Scientist: The target is a DUF86 domain-containing protein from the Patescibacteria group: MKKTDLVYVQDMIASINQIEKFLKETDFDGFVQDDRTQFAVFYALEVVGEAANKLSKEFRAENSQVPVREAVEMRNILIHGYDEIKLEIVWKTIYDHVFPLRKQLEEIAANIPLDQR

The starting binder is an antibody Fv: VH: QVQLQQSGPRLVRPSQTLSLTCAISGDSISKSLVIWSWIRQSPSRGLEWLGRTLGDEISDNDYAVSVKSRITVNPDTSRNQFTLQLNSVTPEDTALYYCARSEIPFLNIRSFHFEYWGQGTLVTVSS VL: QSALTQPASVSGSPGQSITISCTGTSSDVGNIKYVNWYQQHPDKAPKVLLYEVSRRASGVSSRFSGSKSGNTASLTISGLQAEDQADYHCSSYAKGENRVFGGGTKLTVL

Computed backbone of the complex, before any changes:
Amino acid sequence: MKKTDLVYVQDMIASINQIEKFLKETDFDGFVQDDRTQFAVFYALEVVGEAANKLSKEFRAENSQVPVREAVEMRNILIHGYDEIKLEIVWKTIYDHVFPLRKQLEEIAANIPLDQR
Amino acid sequence: QVQLQQSGPRLVRPSQTLSLTCAISGDSISKSLVIWSWIRQSPSRGLEWLGRTLGDEISDNDYAVSVKSRITVNPDTSRNQFTLQLNSVTPEDTALYYCARSEIPFLNIRSFHFEYWGQGTLVTVSS
Amino acid sequence: QSALTQPASVSGSPGQSITISCTGTSSDVGNIKYVNWYQQHPDKAPKVLLYEVSRRASGVSSRFSGSKSGNTASLTISGLQAEDQADYHCSSYAKGENRVFGGGTKLTVL
Repeated sequence: MKKTDLVYVQDMIASINQIEKFLKETDFDGFVQDDRTQFAVFYALEVVGEAANKLSKEFRAENSQVPVREAVEMRNILIHGYDEIKLEIVWKTIYDHVFPLRKQLEEIAANIPLDQR
Repeated sequence: QVQLQQSGPRLVRPSQTLSLTCAISGDSISKSLVIWSWIRQSPSRGLEWLGRTLGDEISDNDYAVSVKSRITVNPDTSRNQFTLQLNSVTPEDTALYYCARSEIPFLNIRSFHFEYWGQGTLVTVSS
Repeated sequence: QSALTQPASVSGSPGQSITISCTGTSSDVGNIKYVNWYQQHPDKAPKVLLYEVSRRASGVSSRFSGSKSGNTASLTISGLQAEDQADYHCSSYAKGENRVFGGGTKLTVL
């Protein structure tokens, strides 16, 4: 794991924290009706994917359980496949994959030796 | 592990409705981000994806253009199964029918593949 | 007519390598990075070998590999074995049609 990988891990965590904040007290029906929240969430998801794309080969080899490839492709879909985005699939992805990803990243960041920070 | 068991009639007359069932074991029809599909195979057309359900109340089903006016795929959570109904069949609908399971990797609905298949049901449409 | 074109048949001898091509016929099918490959033995359901061009499904031998160039994906089988004799199908995303399959390739091991 390279020293710069911690920066990208922390960027991903911060962006996922923003998604949770944007969706606080919102259900799926509310999400569908709220264009501002949708755009804020899409942007935050793109940041997650962009930071994931910058993670080193060493990080990915050491942490093969982390879905880095899937996060990077999520960004590509949001940028290039806008007309095929389904809000129910975005909603499920956030709760079933993106929030669990944050937990994995927090555990990794917590276990970095002090001499690598 | 996940198994898909098909059932249904093997002979259907023209103009009637073809109806097949796919029973799921080792997984739930309502599992999040899982696609349940029907696929058929014939010598003239090869493999054809027909349609799918996500097994929940909030997601729309999706159907191949060639059959969209005649097809329904219905999840049944109480029996942990899903069905194919194809209306107004003709001899061109004679095929080997498969059900299949796929996972959606994050929000990427373009990237799913058929990882589990039913055993296949040869349906003949003839008078 | 299939939106993905495969050769109808290929053949090879044990120990050799063979390649099966899968070519998109329009820009809507040209997103080859989502190509999957399926093996089908007689009287059996298809079995996924590769997904996302080159990623092997669980339990699939490293003798099976995938690549792409332009609008063509390729399945390569190295160290050809008798049990590799089967039909091979490619599949991809096609905008507006969801999933499409190639016409299939019959591999004969001589």

Where do they meet?

Colleague: All the structures here are computational predictions, and the outcomes come from scoring their interfaces, not from measurement. Numbering runs sequentially along each chain. Antibody residues carry VH or VL, and the rest belong to the target.

The site is mostly helical. In CDR-H3, VH F106 and VH L107 cover a largely nonpolar patch around target M74, while VH L33 in CDR-H1 rests against I89 and K92. Salt bridges surround them: VH D56 to K92, VH R110 to E84, VL K33 to E73 and VL E52 to R69. This design is our initial baseline.

Scientist: What happens with VH R110->G + VH H113->Y + VL D28->N + VL V29->I?

Colleague: It scores far below the baseline, and its position on the target is uncertain. Of these residues, only VH R110 has steady contacts beforehand, lying against I77 and pairing with E84. Glycine offers neither bulk nor charge, a plausible cause, though the other replacements may contribute.

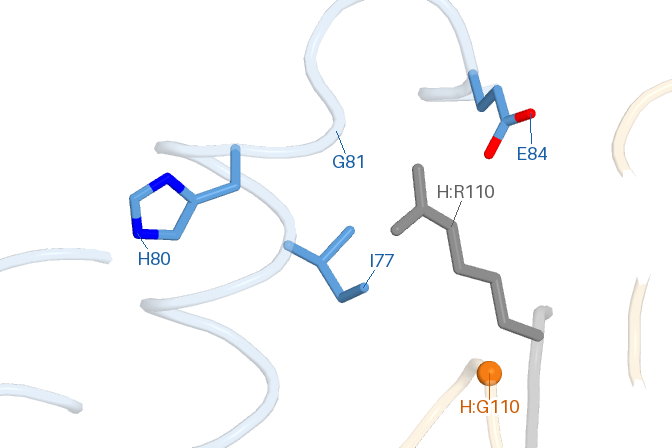
VH R110->G is overlaid on the baseline pose near target I77, H80, G81 and E84, with the old side chain gray, the new orange and the target blue. These views use one predicted model apiece and draw its polar contacts as dashes; only those that persist from model to model count as bonds in the text.

Scientist: And VH P105->L + VH R110->G, both in CDR-H3?

Colleague: This also scores far below the baseline, with no reliable placement. VH P105 only grazes E70 to begin with. The glycine shared with the previous design casts suspicion on losing the arginine, without isolating it.

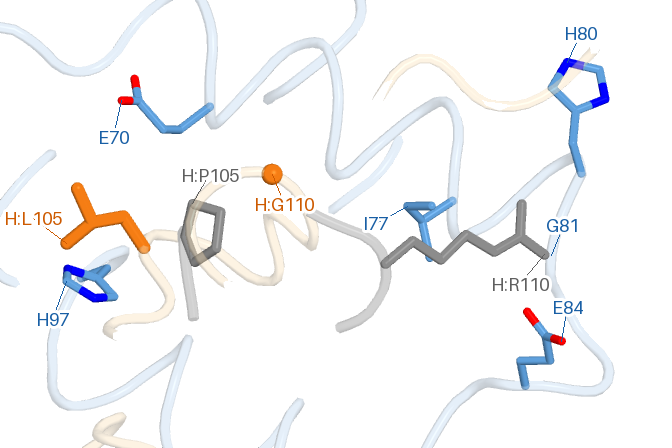
VH P105->L + VH R110->G is overlaid on the baseline pose near target E70, I77, E84 and H97.

Scientist: What about VH L33->M + VH S59->K?

Colleague: The pair lands far below the baseline, and the complex is too uncertain to read. Methionine is greasy like leucine but shaped differently. VH S59 in CDR-H2 hydrogen-bonds to K92, so lysine there could set one positive charge against another.

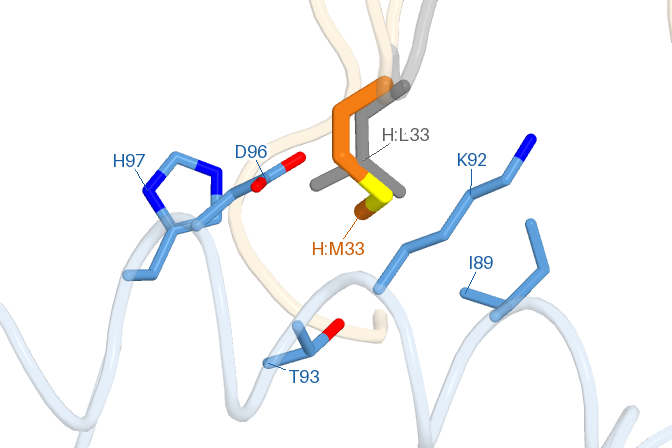
VH L33->M is shown with target I89, K92, D96 and H97.

Scientist: How does VH F106->L + VL Y51->L fare?

Colleague: Far below the baseline, without a dependable pose. VH F106 nestles among P67, E70, A71, M74, T93 and H97, whereas the framework residue VL Y51 just brushes R69. Leucine may be too small to fill the ring's place, although the two effects cannot be separated.

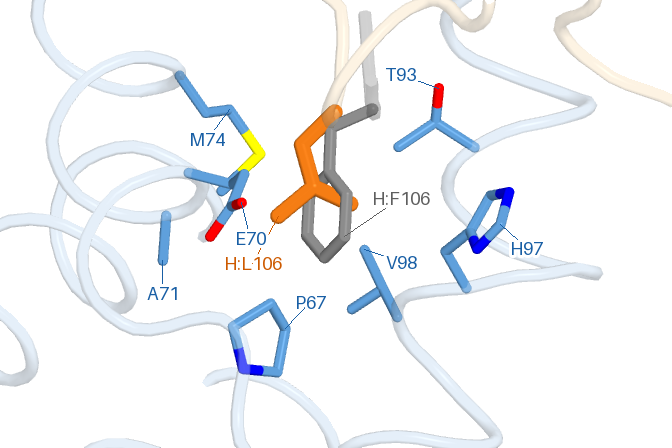
VH F106->L appears among target P67, E70, M74 and H97.

Scientist: Suppose we take VH I58->E + VH N108->F + VH I109->D + VH R110->Y?

Colleague: The score falls far below the baseline, and no clear arrangement emerges. Acids replace isoleucines that touch F28 and E88 (VH I58) and K86 and I89 (VH I109), and burying charge is generally costly. Aromatic rings also replace both residues lying against I77, removing the charge that pairs with E84.

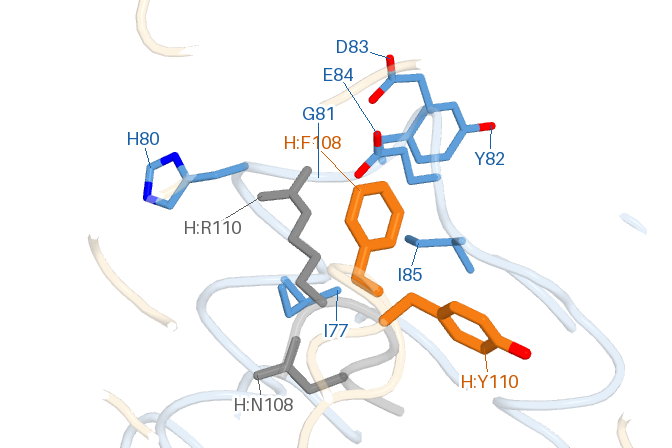
VH N108->F + VH R110->Y is superimposed on the baseline pose beside target I77, H80, Y82 and E84.

Scientist: What of VH S59->K + VH F106->R + VH L107->Y + VL Y93->F?

Colleague: That scores far below the baseline, with the docking unresolved. Arginine brings charge to the phenylalanine's largely nonpolar seat, and tyrosine may crowd the leucine's place against M74, I77 and L78. In CDR-L3, phenylalanine lacks the hydroxyl that VL Y93 can offer E84.

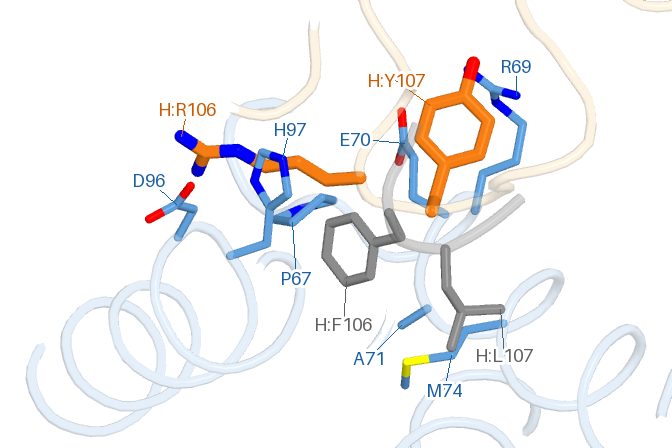
VH F106->R + VH L107->Y is laid onto the baseline pose near target P67, E70, M74 and H97.

Scientist: And VH L33->N + VL Y93->N?

Colleague: It comes in far below the baseline and cannot be placed with confidence. Small, polar asparagine probably substitutes poorly for leucine against I89 and K92, and may not reach E84 as tyrosine does.

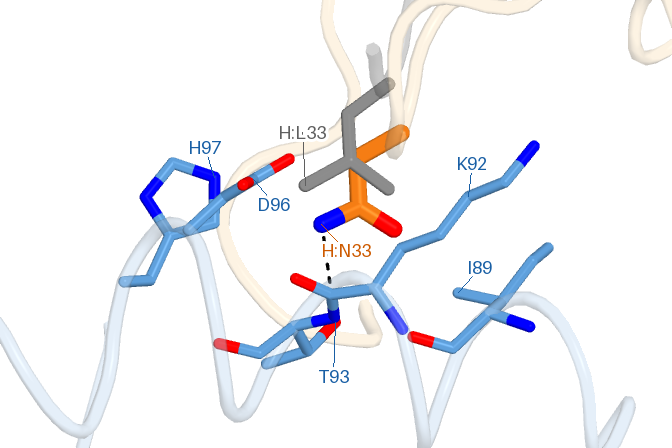
VH L33->N is drawn beside target I89, K92, D96 and H97.

Scientist: Where does VH L33->P + VH F106->L + VL E52->H + VL Y93->R stand?

Colleague: Far below the baseline, with no trustworthy contacts to inspect. Proline may distort CDR-H1, the ring beside M74 is gone, and CDR-L2 loses the acid that pairs with R69. Arginine could in principle pair with E84, but nothing shows that here.

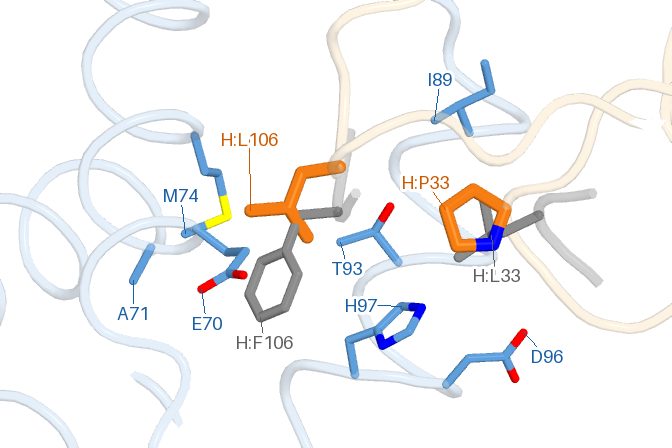
VH L33->P + VH F106->L is shown with target E70, M74, I89 and H97.

Scientist: How about the neighbors VH S32->H + VH L33->Y?

Colleague: Together they score far below the baseline, leaving the pose in doubt. VH S32 hydrogen-bonds to D96, beside the leucine's contact with I89 and K92. Two rings may be more than this space accepts.

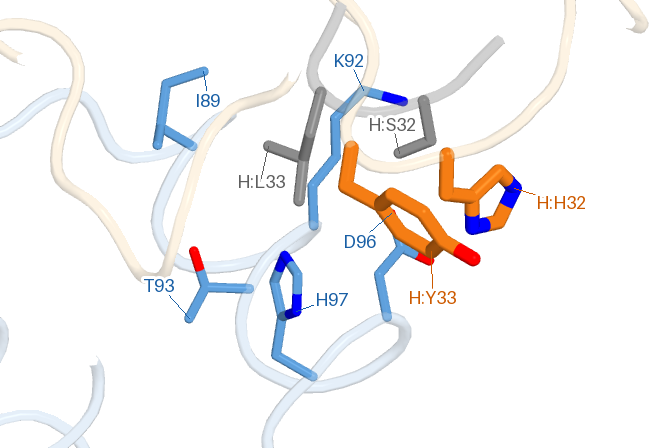
VH S32->H + VH L33->Y appears with target I89, K92, D96 and H97.

Scientist: What comes of VH D60->S + VH P105->L + VH E115->Q + VL S54->N?

Colleague: This design scores above the baseline and replaces it, so all four replacements carry forward. VH L105 settles against E70, which proline only grazes. VH F106 gives up A71 and T93, gains V98, and moves its backbone hydrogen bond from T93 to H97, while VH L107 gains I89. VH S60 loses the aspartate's faint contact with E88, and the other two positions have no steady partner before or after. Removing proline's constraint may let the loop reseat, but that replacement is not isolated.

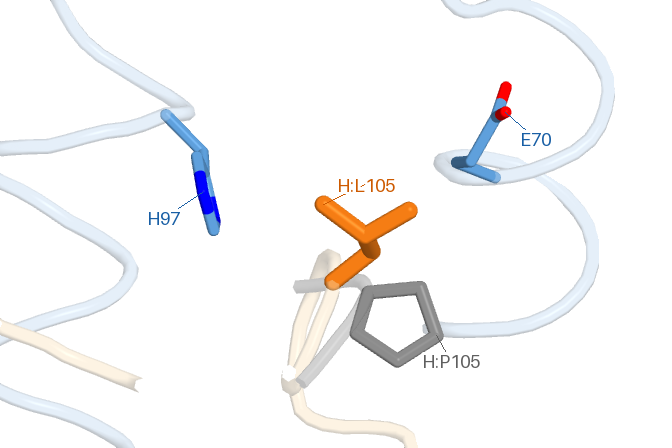
VH P105->L is shown with target E70 and H97.

Scientist: From there, what does VH D56->K + VH N61->E + VH F106->H + VH L107->Q do?

Colleague: It drops far below the new baseline, with no convincing pose. Lysine reverses the charge facing K92. Histidine and glutamine make the loop tip more polar where it meets M74, L78, V90, V98 and L101. Either change could be damaging, while VH N61 has no steady contact to lose.

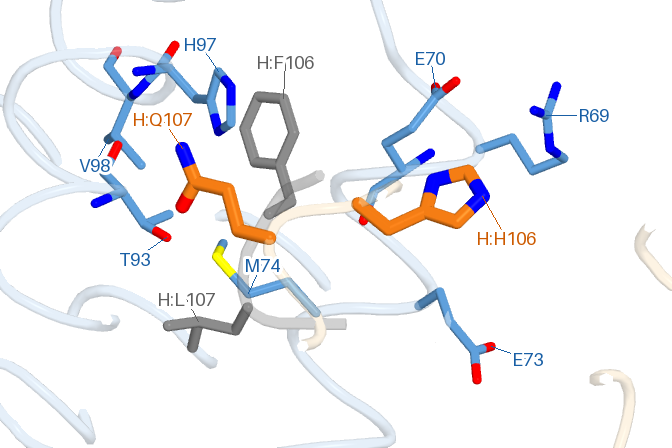
VH F106->H + VH L107->Q is overlaid on the baseline pose near target E70, M74, T93, H97 and V98.

Scientist: And VH I29->V + VL I32->Y?

Colleague: The pair scores above the baseline, and both are kept. These positions, in CDR-H1 and CDR-L1, make no steady contact with the target before or after, so the contacts do not explain the gain.

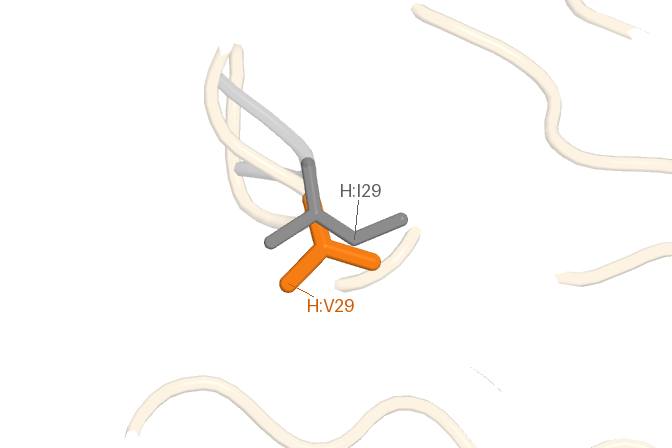
VH I29->V is shown with no target residue near enough to draw.

Scientist: What about VH F112->T + VL R99->V?

Colleague: Its score is above the baseline, making it the new one. Neither position, in CDR-H3 and CDR-L3, holds the target in either form. Elsewhere, the framework residue VH D62 gains a salt bridge to K86, and VH I109 leaves I89. The benefit may be indirect, through how the loops sit.

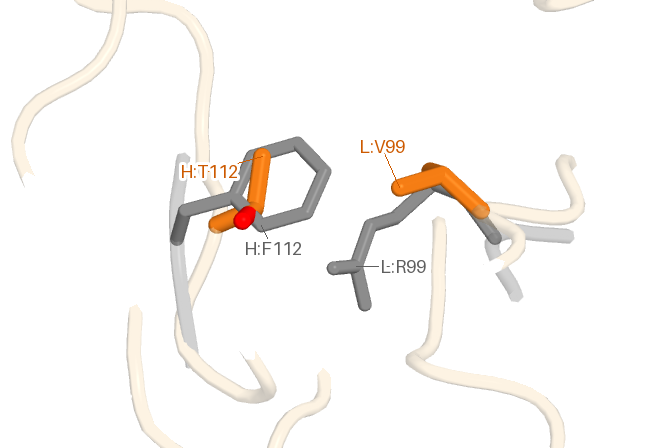
VH F112->T + VL R99->V is shown with no target residue in drawing range.

Scientist: How does VH R52->S + VH N108->W compare?

Colleague: It scores far below the baseline, and its placement is unreliable. Serine removes a positive charge close to K86, which looks helpful on paper. However, tryptophan may be too large for the asparagine's place against I77, or the arginine may support the antibody's own structure.

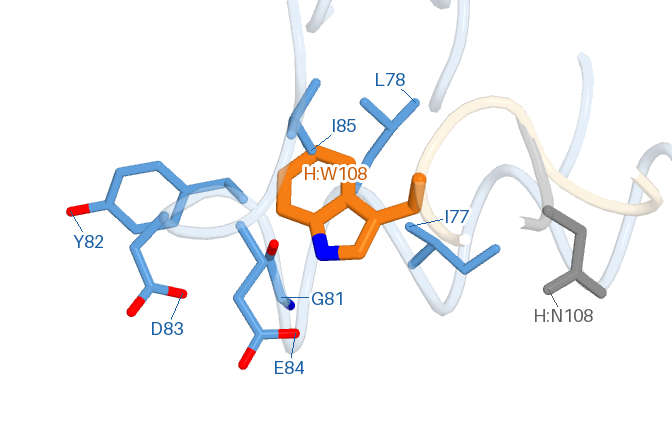
VH N108->W is superimposed on the baseline pose near target I77, L78, Y82 and E84.

Scientist: And VH S32->D + VL K33->Y + VL E52->H + VL R55->S?

Colleague: That ends up far below the baseline. VH D32 forms a salt bridge with K92, but trades serine's hydrogen bond to D96 for a close approach of like charges. VL H52 swaps the salt bridge with R69 for a backbone hydrogen bond, while VL S55 hydrogen-bonds to R69 where arginine pressed a like charge against it. VL K33 has no steady contact in this baseline, nor does its replacement. The VH D62 bridge to K86 also disappears, and the losses seem to outweigh the gains.

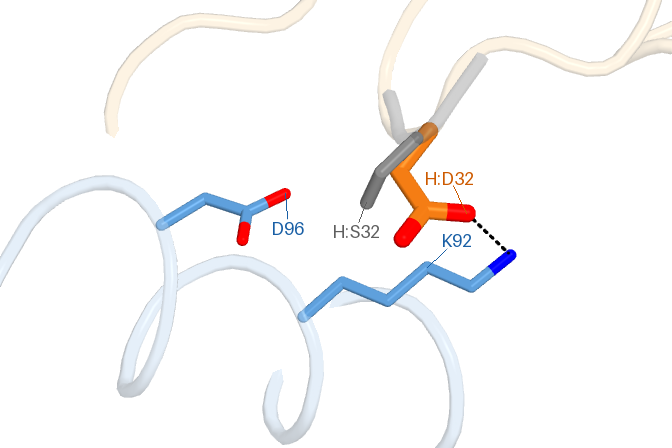
VH S32->D is drawn with target K92 and D96.

Scientist: What happens with VL K33->G + VL R55->K?

Colleague: It scores below the baseline. VL K55 still holds a positive charge against R69, and VL G33, like the lysine it replaces, has no steady partner. VL Y32 gains a hydrogen bond to E84 as VL Y93 loses its own. VH L54 parts from I89 and VH D62 from K86, so a wider shift may be responsible.

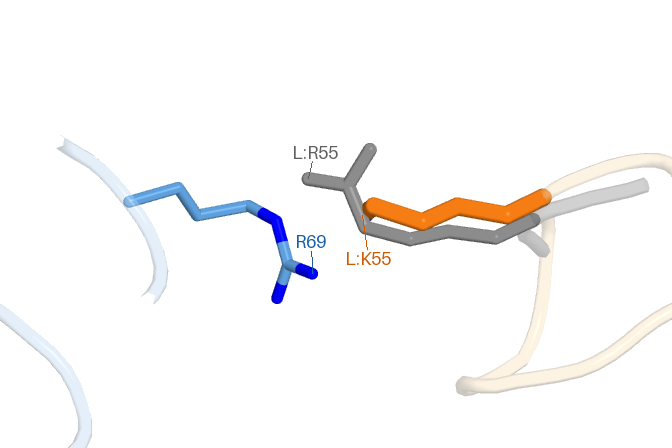
VL R55->K is shown beside target R69.

Scientist: And VH N108->L + VL Y34->N?

Colleague: The result is far below the baseline. VH L108 lies against E70 and E73 instead of I77. In CDR-L1, VL Y34 leans on E73 and hydrogen-bonds to it, and the shorter asparagine does neither. VH I104 gains a backbone hydrogen bond to H97 and VH F106 touches T93, but VH L33 loses H97, VH L54 loses I89 and VH D62 loses K86. Either replacement could drive this rearrangement.

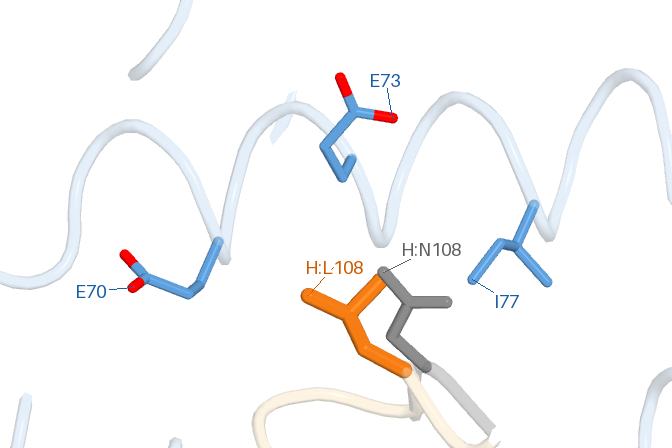
VH N108->L appears with target E70, E73 and I77.

Scientist: Which design is best overall?

Colleague: The one carrying VH I29->V + VH D60->S + VH P105->L + VH F112->T + VH E115->Q + VL I32->Y + VL S54->N + VL R99->V. It scores far above the start, with a confidently predicted interface. Its sequence is: VH: QVQLQQSGPRLVRPSQTLSLTCAISGDSVSKSLVIWSWIRQSPSRGLEWLGRTLGDEISSNDYAVSVKSRITVNPDTSRNQFTLQLNSVTPEDTALYYCARSEILFLNIRSTHFQYWGQGTLVTVSS VL: QSALTQPASVSGSPGQSITISCTGTSSDVGNYKYVNWYQQHPDKAPKVLLYEVNRRASGVSSRFSGSKSGNTASLTISGLQAEDQADYHCSSYAKGENVVFGGGTKLTVL

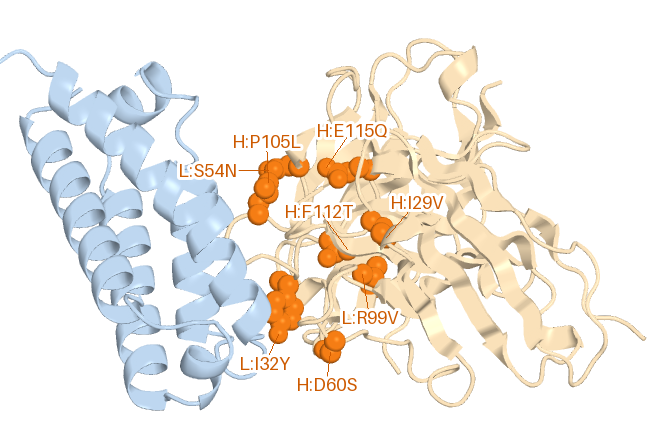
The whole final complex shows the target in pale blue, the binder in pale orange and the side chains that differ from the start as orange spheres.

Scientist: So what does this target want from a binder?

Colleague: The predictions favor a hydrophobic CDR-H3 tip: an aromatic ring at VH F106 against P67, M74, V98 and L101, and an aliphatic side chain at VH L107 against M74, I77, L78, I89 and V90. Their backbones hydrogen-bond to H97 and T93, respectively. Nonpolar VH L33, VH L54 and VH I104 gather around I89, and VH I58 covers F28.

Around that core, they favor complementary charges, with acids at VH D56, VH D62 and VL E52 facing K92, K86 and R69, and a base at VH R110 facing E84. Small, neutral VH S32 suits D96, compact VH N108 sits against I77, and VL Y34 and VL Y93 reach E73 and E84 with hydrogen bonds.

They disfavor designs that shrink the tip or make it polar, replace VH L33, enlarge VH N108 or remove those charge partners, though combined replacements leave individual blame uncertain. The predicted gains all come from keeping the main contact residues and changing positions that barely reach the target, if at all.